Scientist: The site on PurS, a subunit of phosphoribosylformylglycinamidine synthase, poses a mixed chemical problem: an acid-rich helical surface lies beside strands and loops bearing aromatic and charged groups. How does an antibody Fv suit both?

The target is: MYLVKVYVTYKESVLDPQGEAVKGAVHRLGYQNVSEIRIGKYFEIKVTDSNKESVAAEIEEVCDKLLANVNMETYRYEIIEMEDKEQ

The starting Fv is: VH: QVQLVQSGAEVKKPGSSVKVSCKASGYSSSHLRISWVRQAPGQGLEYLGIIRSVADFTNYNEKFKGRVTITADKSTSTAYMELSSLRSEDTAVYYCARFDPGAIDEVEGEFVWGQGTMVTVSS VL: DVVMTQSPLSLPVTLGQPASISCRSSQSLVLPFGVTLLYWFQQRPGQSPRRLIYEVSKRFSGVPDRFSGSGSGTDFTLKISRVEAEDVGVYYCMQLLDDSLTFGQGTKLEIK

Predicted complex (target, then binder):
């Protein structure tokens, strides 16, 4: 069994509208020295598969088709091997 | 191991177009992620654009936008780069490459270059 | 657009001596979670480029340990601890942000 941690953020070239809104709120709290806030999505995905290569291929496909908007967002992921539990 | 095999050298006249193919083999993913890079004689590497076939996504270097078109045929694992309105300064070796970082901590990813395709533009 | 600037552009080195190549980006290459998408490639005369270093400092499989990378943020360095004759060629840094990559100008390493 594998645990995959997926991190999705807006591309560096793209304005993060939620991050900008939070930055505005942080400035209203008096923290004017905050120059940037970026917000992302985080997924923990458990996969019952036989090898890391297969898991990587599946996760990249899921990210490209569903978890990230490839025009606006980018992603990275980690694959952590876990001990299988009897079912 | 991933391999990228490109079509053969071409000689073209100014004003015409060239289409270079890049066939991918040997990787475990059906995901065709191909970047195109060129190198004029004695010069550095210059990015043209990328296709990511699963995402149905292309992106181009702004310098070449309007003249370059990158496509893929998923059934043959082949990407294509077409450059139109050729000029003598487009004479270069054209590379396809796969630049895929993979997982963060334990995978070096797939970073593979094709053999290059010489395109000569002369009258 | 991210501009990658290498120095020196020409690097004559005595065989067996160390070599150092600098690469600077016009903006930070650090992504969330501490990932930095900075890569080094080697191009020997008459050949396609080949992979050397990924993510600033990690060697690709099969790359000799005399090659090392370092740096952070916008400033990066490739070092060769002892230059061998086979190391002759051009070295490029590359950034891989946002599906829009750019290369440094290249550093030509020669044996003097």

Colleague: Every structure and binding outcome here is computed, not measured. HC and LC mark the antibody's heavy and light chains, each numbered sequentially, and residues without a chain label are the target's.

Scientist: Good or bad for binding: HC R52W with HC I104K?

Colleague: Bad, by prediction. In the starting design, HC R52 in CDR-H2 forms a salt bridge with D64, while HC I104 in CDR-H3 rests against Y7, R76, Y77 and E78 and pairs its backbone with Y77. This candidate cannot be placed reliably, so its contacts are unknown. The start remains the current lead.

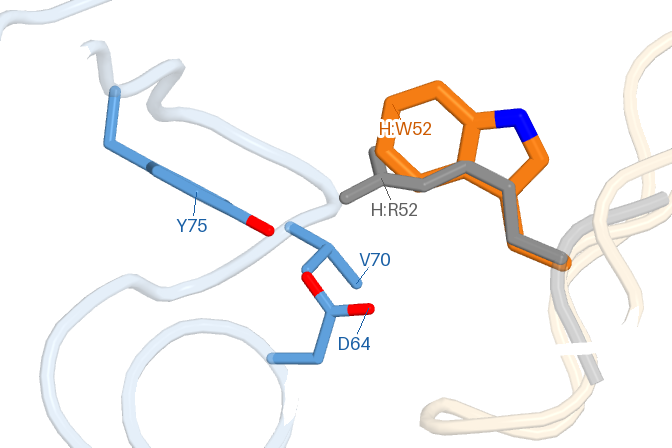
HC R52W is overlaid on the earlier pose near D64, V70 and Y75, with the old side chain gray, the new one orange and target residues blue. In every panel, a dashed line is a polar contact in that particular model; the text goes by what most predictions agree on, which may be fewer bonds.

Scientist: Would HC G102N with LC V35Y make the antibody bind any differently?

Colleague: Yes, more strongly in the model, and both carry forward. In CDR-H3, asparagine keeps glycine's backbone hydrogen bond to R76, adds bonds to Y75 and the Y77 backbone, and lies against both tyrosines. In CDR-L1, the new tyrosine leans on R76, which valine only grazed. Fuller coverage of the strand may explain the pair's gain.

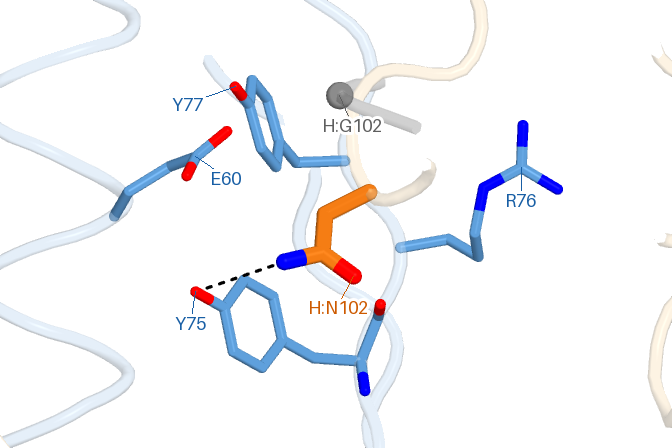
HC G102N is shown near E60, Y75, R76 and Y77, with the old binder laid onto the new pose.

Scientist: Any binding benefit from HC R52D with HC P101G?

Colleague: None, and the predicted liability is large. The current lead uses HC R52 to pair with D64 and the HC P101 backbone to bond with R76. No trustworthy pose emerges, but aspartate could repel D64, and glycine could loosen CDR-H3.

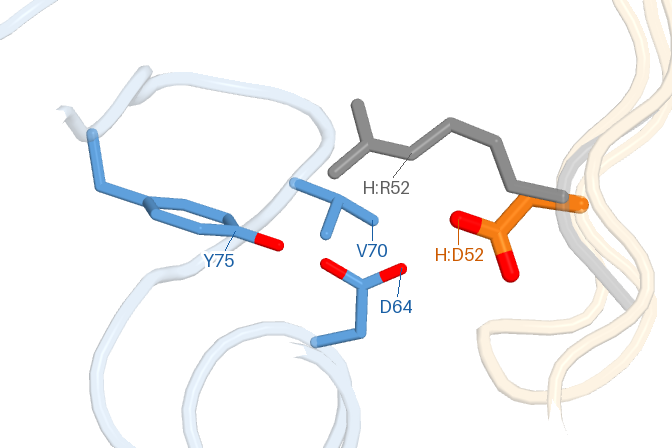
HC R52D is overlaid on the earlier pose beside D64, V70 and Y75.

Scientist: Assess whether LC P32D with LC E55K damages binding.

Colleague: It doesn't; predicted binding is stable. Aspartate only brushes T9 and R76, where the CDR-L1 proline sat against T9. In CDR-L2, lysine gives up glutamate's salt bridge to R76. These losses don't explain the tie, and the current lead stays.

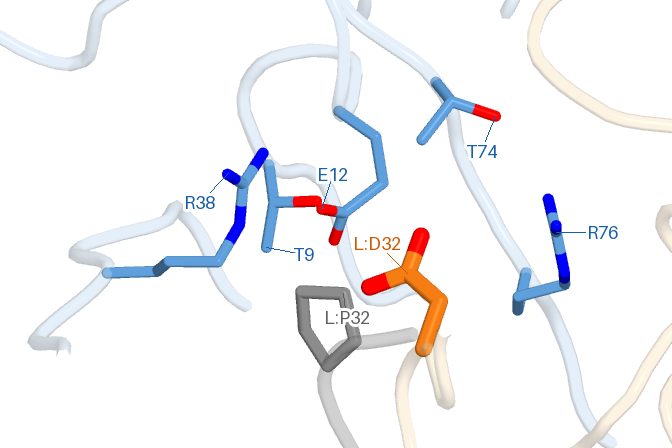
LC P32D appears with T9, E12, R38, T74 and R76.

Scientist: True or false: the candidate with HC H31K and HC N102I binds less tightly than the current lead.

Colleague: True, as modelled. In CDR-H1, lysine adds a salt bridge to E60, which histidine simply touched. Isoleucine keeps the tyrosine contacts and backbone pairing with Y77, but drops asparagine's hydrogen bonds to Y75 and R76. Those bonds may outweigh the new charge pairing, though neither mutation is isolated.

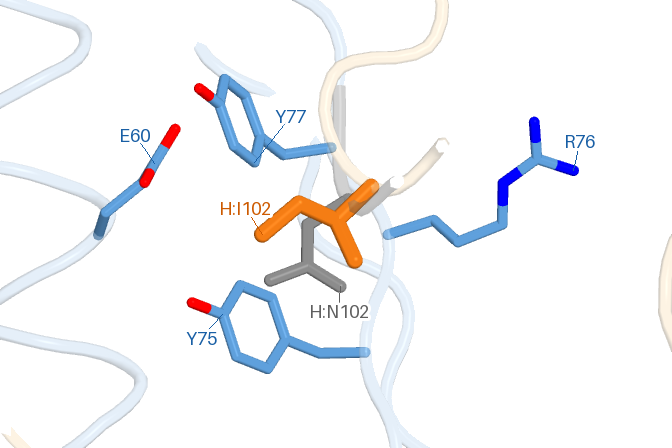
HC N102I is drawn among E60, Y75, R76 and Y77.

Scientist: Evaluate LC L31D with LC F33M: better binder, worse binder, or equivalent?

Colleague: A better predicted binder, which becomes the current lead. Within CDR-L1, leucine's contact with E12 gives way to an aspartate salt bridge with R76, a plausible gain in charge matching. Methionine retains phenylalanine's contacts with Y7 and T9 and also reaches T74, Y75 and R76. This pair alone cannot assign the credit.

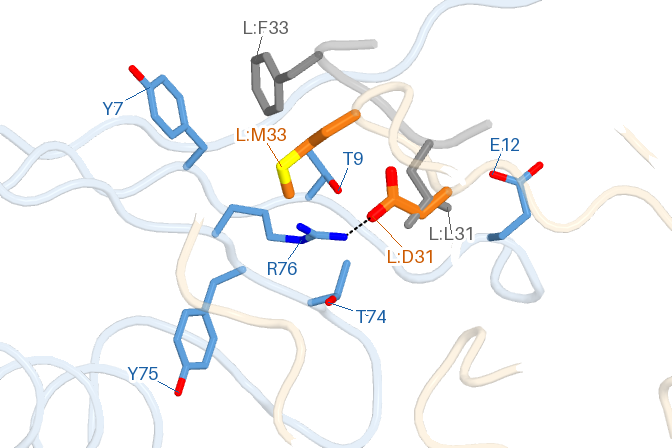
LC F33M and LC L31D are shown with Y7, T9, E12, T74, Y75 and R76.

Scientist: Is HC H31R with LC P32Y good or bad for binding?

Colleague: Bad, the prediction says. Arginine gains a salt bridge to E60. Tyrosine keeps proline's contact with R38 and meets T9, but leaves K11 and T74, while neighbouring LC M33 loses T74 and Y75. The bulky ring may disturb CDR-L1, or replacing the histidine may itself be costly.

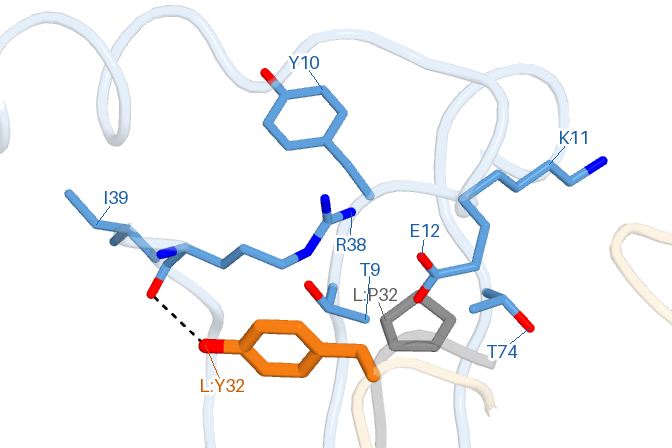
LC P32Y is pictured near T9, K11, E12, R38 and T74.

Scientist: Would HC Y27I with LC P32A change how well it binds?

Colleague: No, essentially no change is expected, and neither is kept. Isoleucine loses the CDR-H1 tyrosine's contact with A57. Alanine retains R38 but lets go of K11, E12 and T74, suggesting that these contacts contribute little.

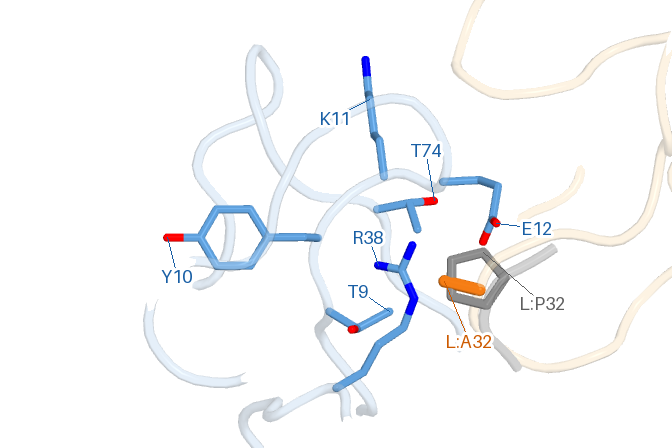
LC P32A is seen alongside T9, K11, E12, R38 and T74.

Scientist: Does LC D98K bring any binding benefit?

Colleague: None. It's a predicted liability. This CDR-L3 aspartate nestles against K11 and E12, hydrogen bonding to S13 and to the backbone of E12 and S13. Lysine trades all that for a salt bridge with E12. A short hydrogen-bond acceptor apparently suits this loop better than a long positive side chain.

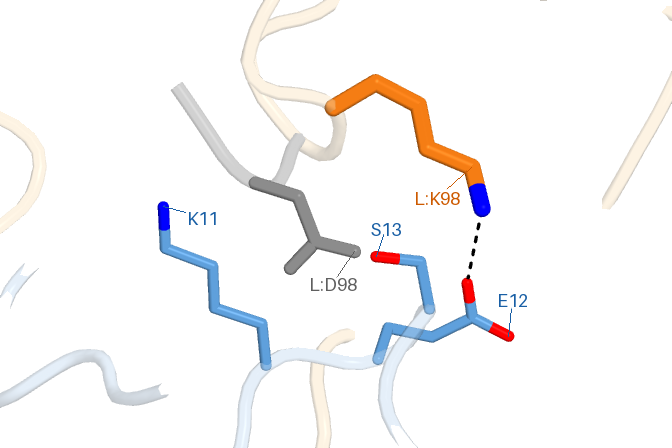
LC D98K is shown beside K11, E12 and S13.

Scientist: Does HC S30T with HC R98K damage binding?

Colleague: It doesn't; computed binding holds steady, and the current lead stands. In CDR-H1, threonine preserves serine's hydrogen bond to E61. In CDR-H3, lysine loses arginine's salt bridge to E60, perhaps offset by that loop's new contacts with E53 and A56.

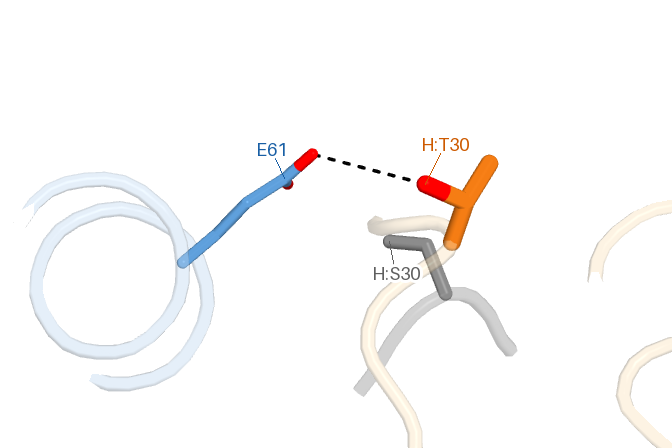
HC S30T is drawn with E61.

Scientist: True or false: HC S30A with HC R52G loosens binding.

Colleague: True, it is predicted to bind less tightly. Alanine lacks the hydroxyl that bonded to E61, and glycine surrenders both the D64 salt bridge and contact with V70. Nearby HC A55 and HC F57 also lose contacts, so the arginine may help seat CDR-H2.

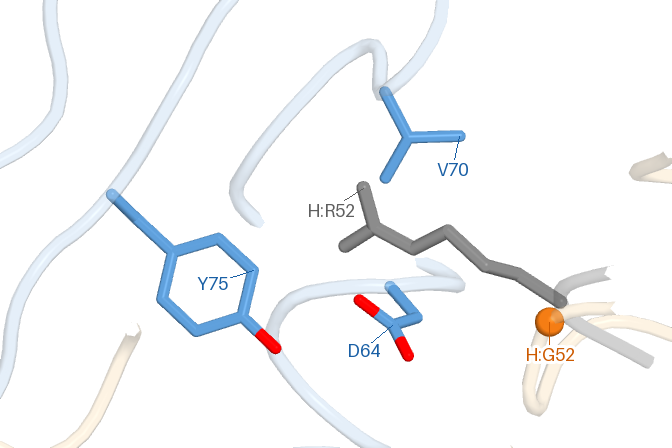
HC R52G appears near D64, V70 and Y75.

Scientist: Evaluate LC M33F: better, worse, or equivalent?

Colleague: Better in the model, so it joins the current lead. Phenylalanine keeps methionine's contacts with Y7, T9, T74, Y75 and R76 and adds V8, probably because a flat ring covers these strands well. With the starting residue restored, the earlier gain in this loop now points to LC L31D.

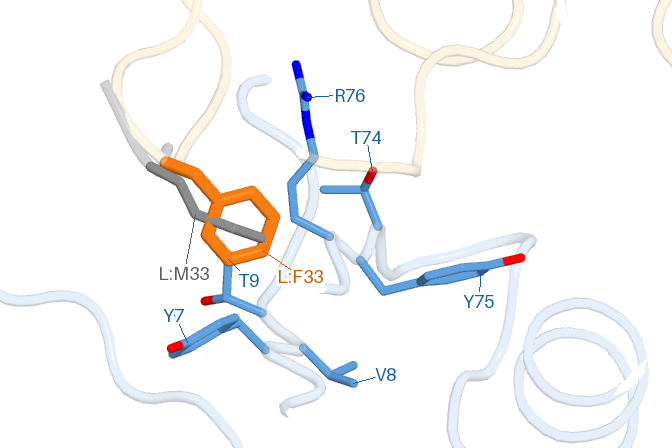
LC M33F is shown against Y7, V8, T9, T74, Y75 and R76.

Scientist: Good or bad for binding: HC R52N?

Colleague: Bad, as computed. Asparagine hydrogen bonds to D64, but arginine's salt bridge and V70 contact are gone. HC R33 picks up a bridge to D64 without rescuing the result. This lone mutation suggests that charge and reach matter at HC position 52.

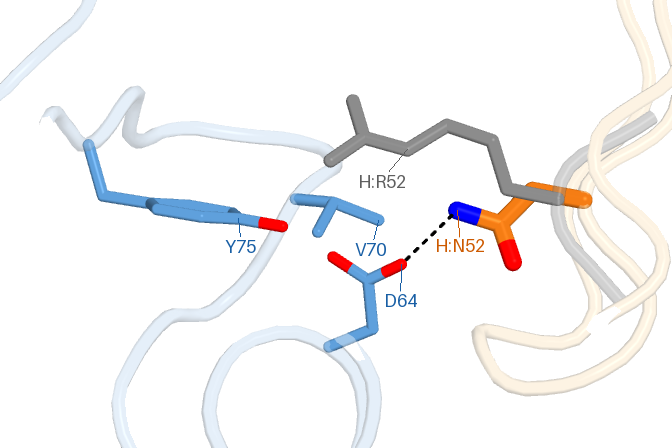
HC R52N is pictured with D64, V70 and Y75.

Scientist: Would LC P32T bind any differently from the current lead?

Colleague: No, essentially no differently in the prediction, so proline stays. Threonine still meets T9, K11, E12 and R38, missing only T74. The proline ring seems dispensable.

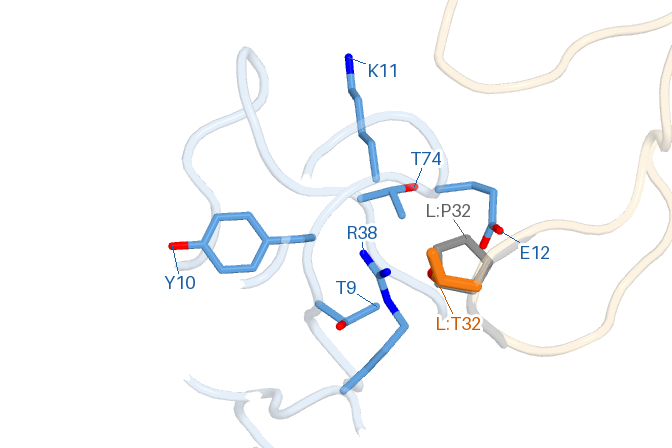
LC P32T is drawn among T9, K11, E12, R38 and T74.

Scientist: Any benefit from HC R52H with LC V30A?

Colleague: None; the pair is a modelled liability. Histidine keeps contact with V70 but, being shorter and mostly neutral, makes no salt bridge to D64. LC position 30 in CDR-L1 only skims E12 with either residue, so the lost bridge is the likelier cause.

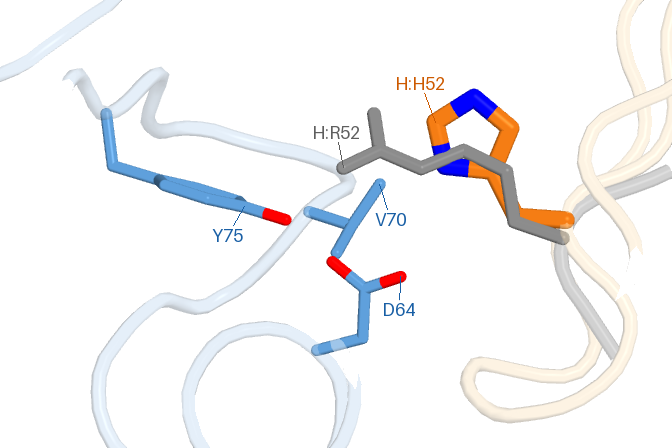
HC R52H is seen beside D64, V70 and Y75.

Scientist: Assess whether HC V107I with LC P32G harms binding.

Colleague: It doesn't; expected binding is stable, and neither is adopted. In CDR-H3, isoleucine adds K52 to valine's contact with A56. Glycine exchanges proline's packing for a backbone hydrogen bond to E12. The effects may be small or may cancel.

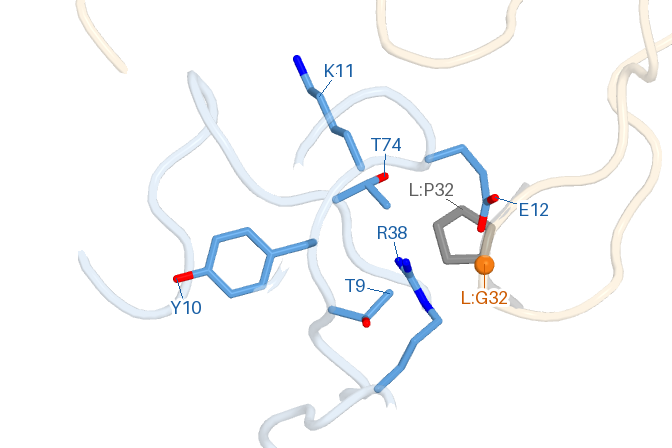
LC P32G appears alongside T9, K11, E12, R38 and T74.

Scientist: True or false: HC R33Q with LC L37Q binds less tightly than the current lead.

Colleague: True, by prediction. The CDR-H1 arginine only grazes E60, and its replacement finds no steady partner. In CDR-L1, leucine and glutamine alike scarcely reach R76. These direct contacts don't explain the drop, though HC R52 loses V70 and LC F33 loses V8, hinting at an indirect effect.

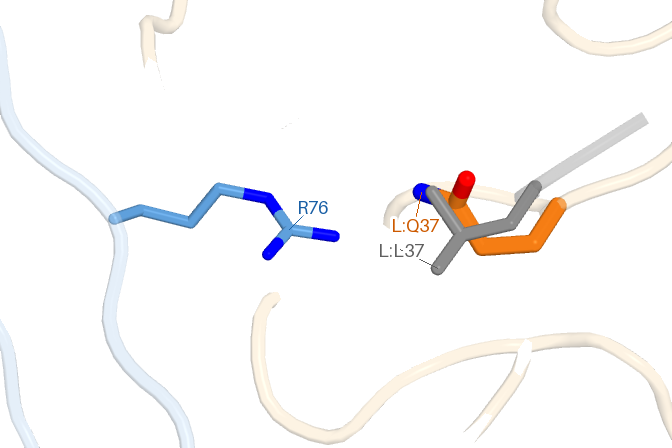
LC L37Q is shown near R76.

Scientist: Evaluate HC V54A with HC D100A: better binder, worse binder, or equivalent?

Colleague: A better binder in the model, and both carry forward. In CDR-H2, alanine keeps valine's contact with E61 but releases D64 and K65. In CDR-H3, alanine removes a negative charge beside E60. HC S28 now meets S54, and HC S29 touches A57 and hydrogen bonds to E61. Less repulsion, less bulk or both may let the heavy chain settle against the helix.

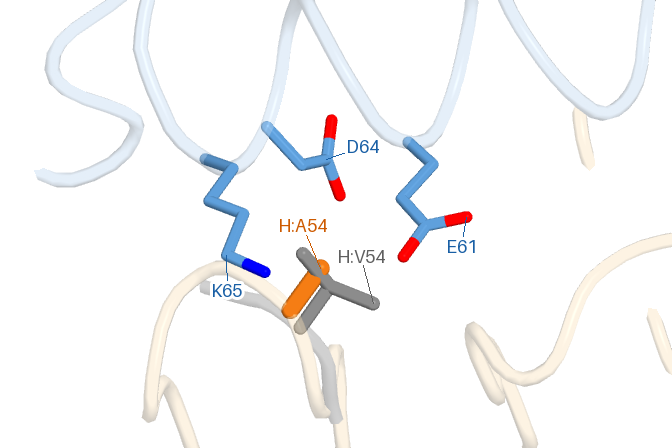
HC V54A is drawn with E61, D64 and K65.

Scientist: Which candidate ranks best overall?

Colleague: That one, with a confidently modelled interface and far better predicted binding than the start. It carries HC V54A, HC D100A, HC G102N, LC L31D and LC V35Y.

Its sequence is: VH: QVQLVQSGAEVKKPGSSVKVSCKASGYSSSHLRISWVRQAPGQGLEYLGIIRSAADFTNYNEKFKGRVTITADKSTSTAYMELSSLRSEDTAVYYCARFAPNAIDEVEGEFVWGQGTMVTVSS VL: DVVMTQSPLSLPVTLGQPASISCRSSQSLVDPFGYTLLYWFQQRPGQSPRRLIYEVSKRFSGVPDRFSGSGSGTDFTLKISRVEAEDVGVYYCMQLLDDSLTFGQGTKLEIK

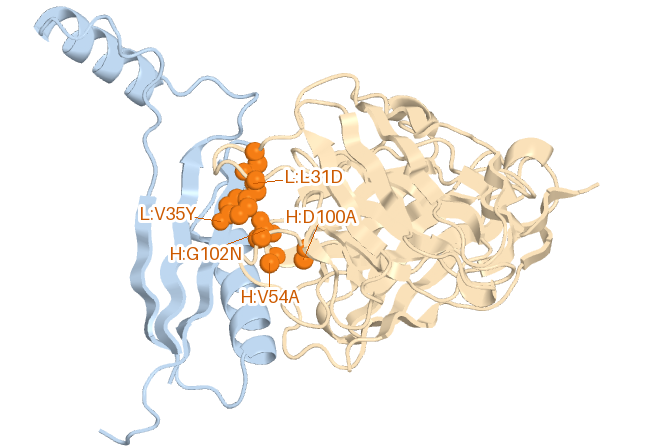
The whole final complex shows the target in pale blue and the binder in pale orange, with side chains that differ from the start as orange spheres.

Scientist: So what does this target want from a binder?

Colleague: On the strands, the predictions favor an aromatic ring at LC 33 and an aspartate at LC 31 to pair with R76. They also favor asparagine at HC 102 together with tyrosine at LC 35, while HC I104 supplies hydrophobic packing and backbone pairing. The loop from K11 to S13 prefers aspartate to lysine at LC 98.

At the helix, they favor arginine at HC 52, spanning D64 and nearby V70, and, as a pair, small neutral residues at HC 54 and HC 100. LC 32 tolerates several compact side chains.

They argue against replacing HC R52, since every candidate that does so ranks lower, and possibly against an acid at HC 100 beside E60. Nor do they reward every new salt bridge: candidates that gain one while giving up hydrogen bonds or close packing can bind more weakly in the model.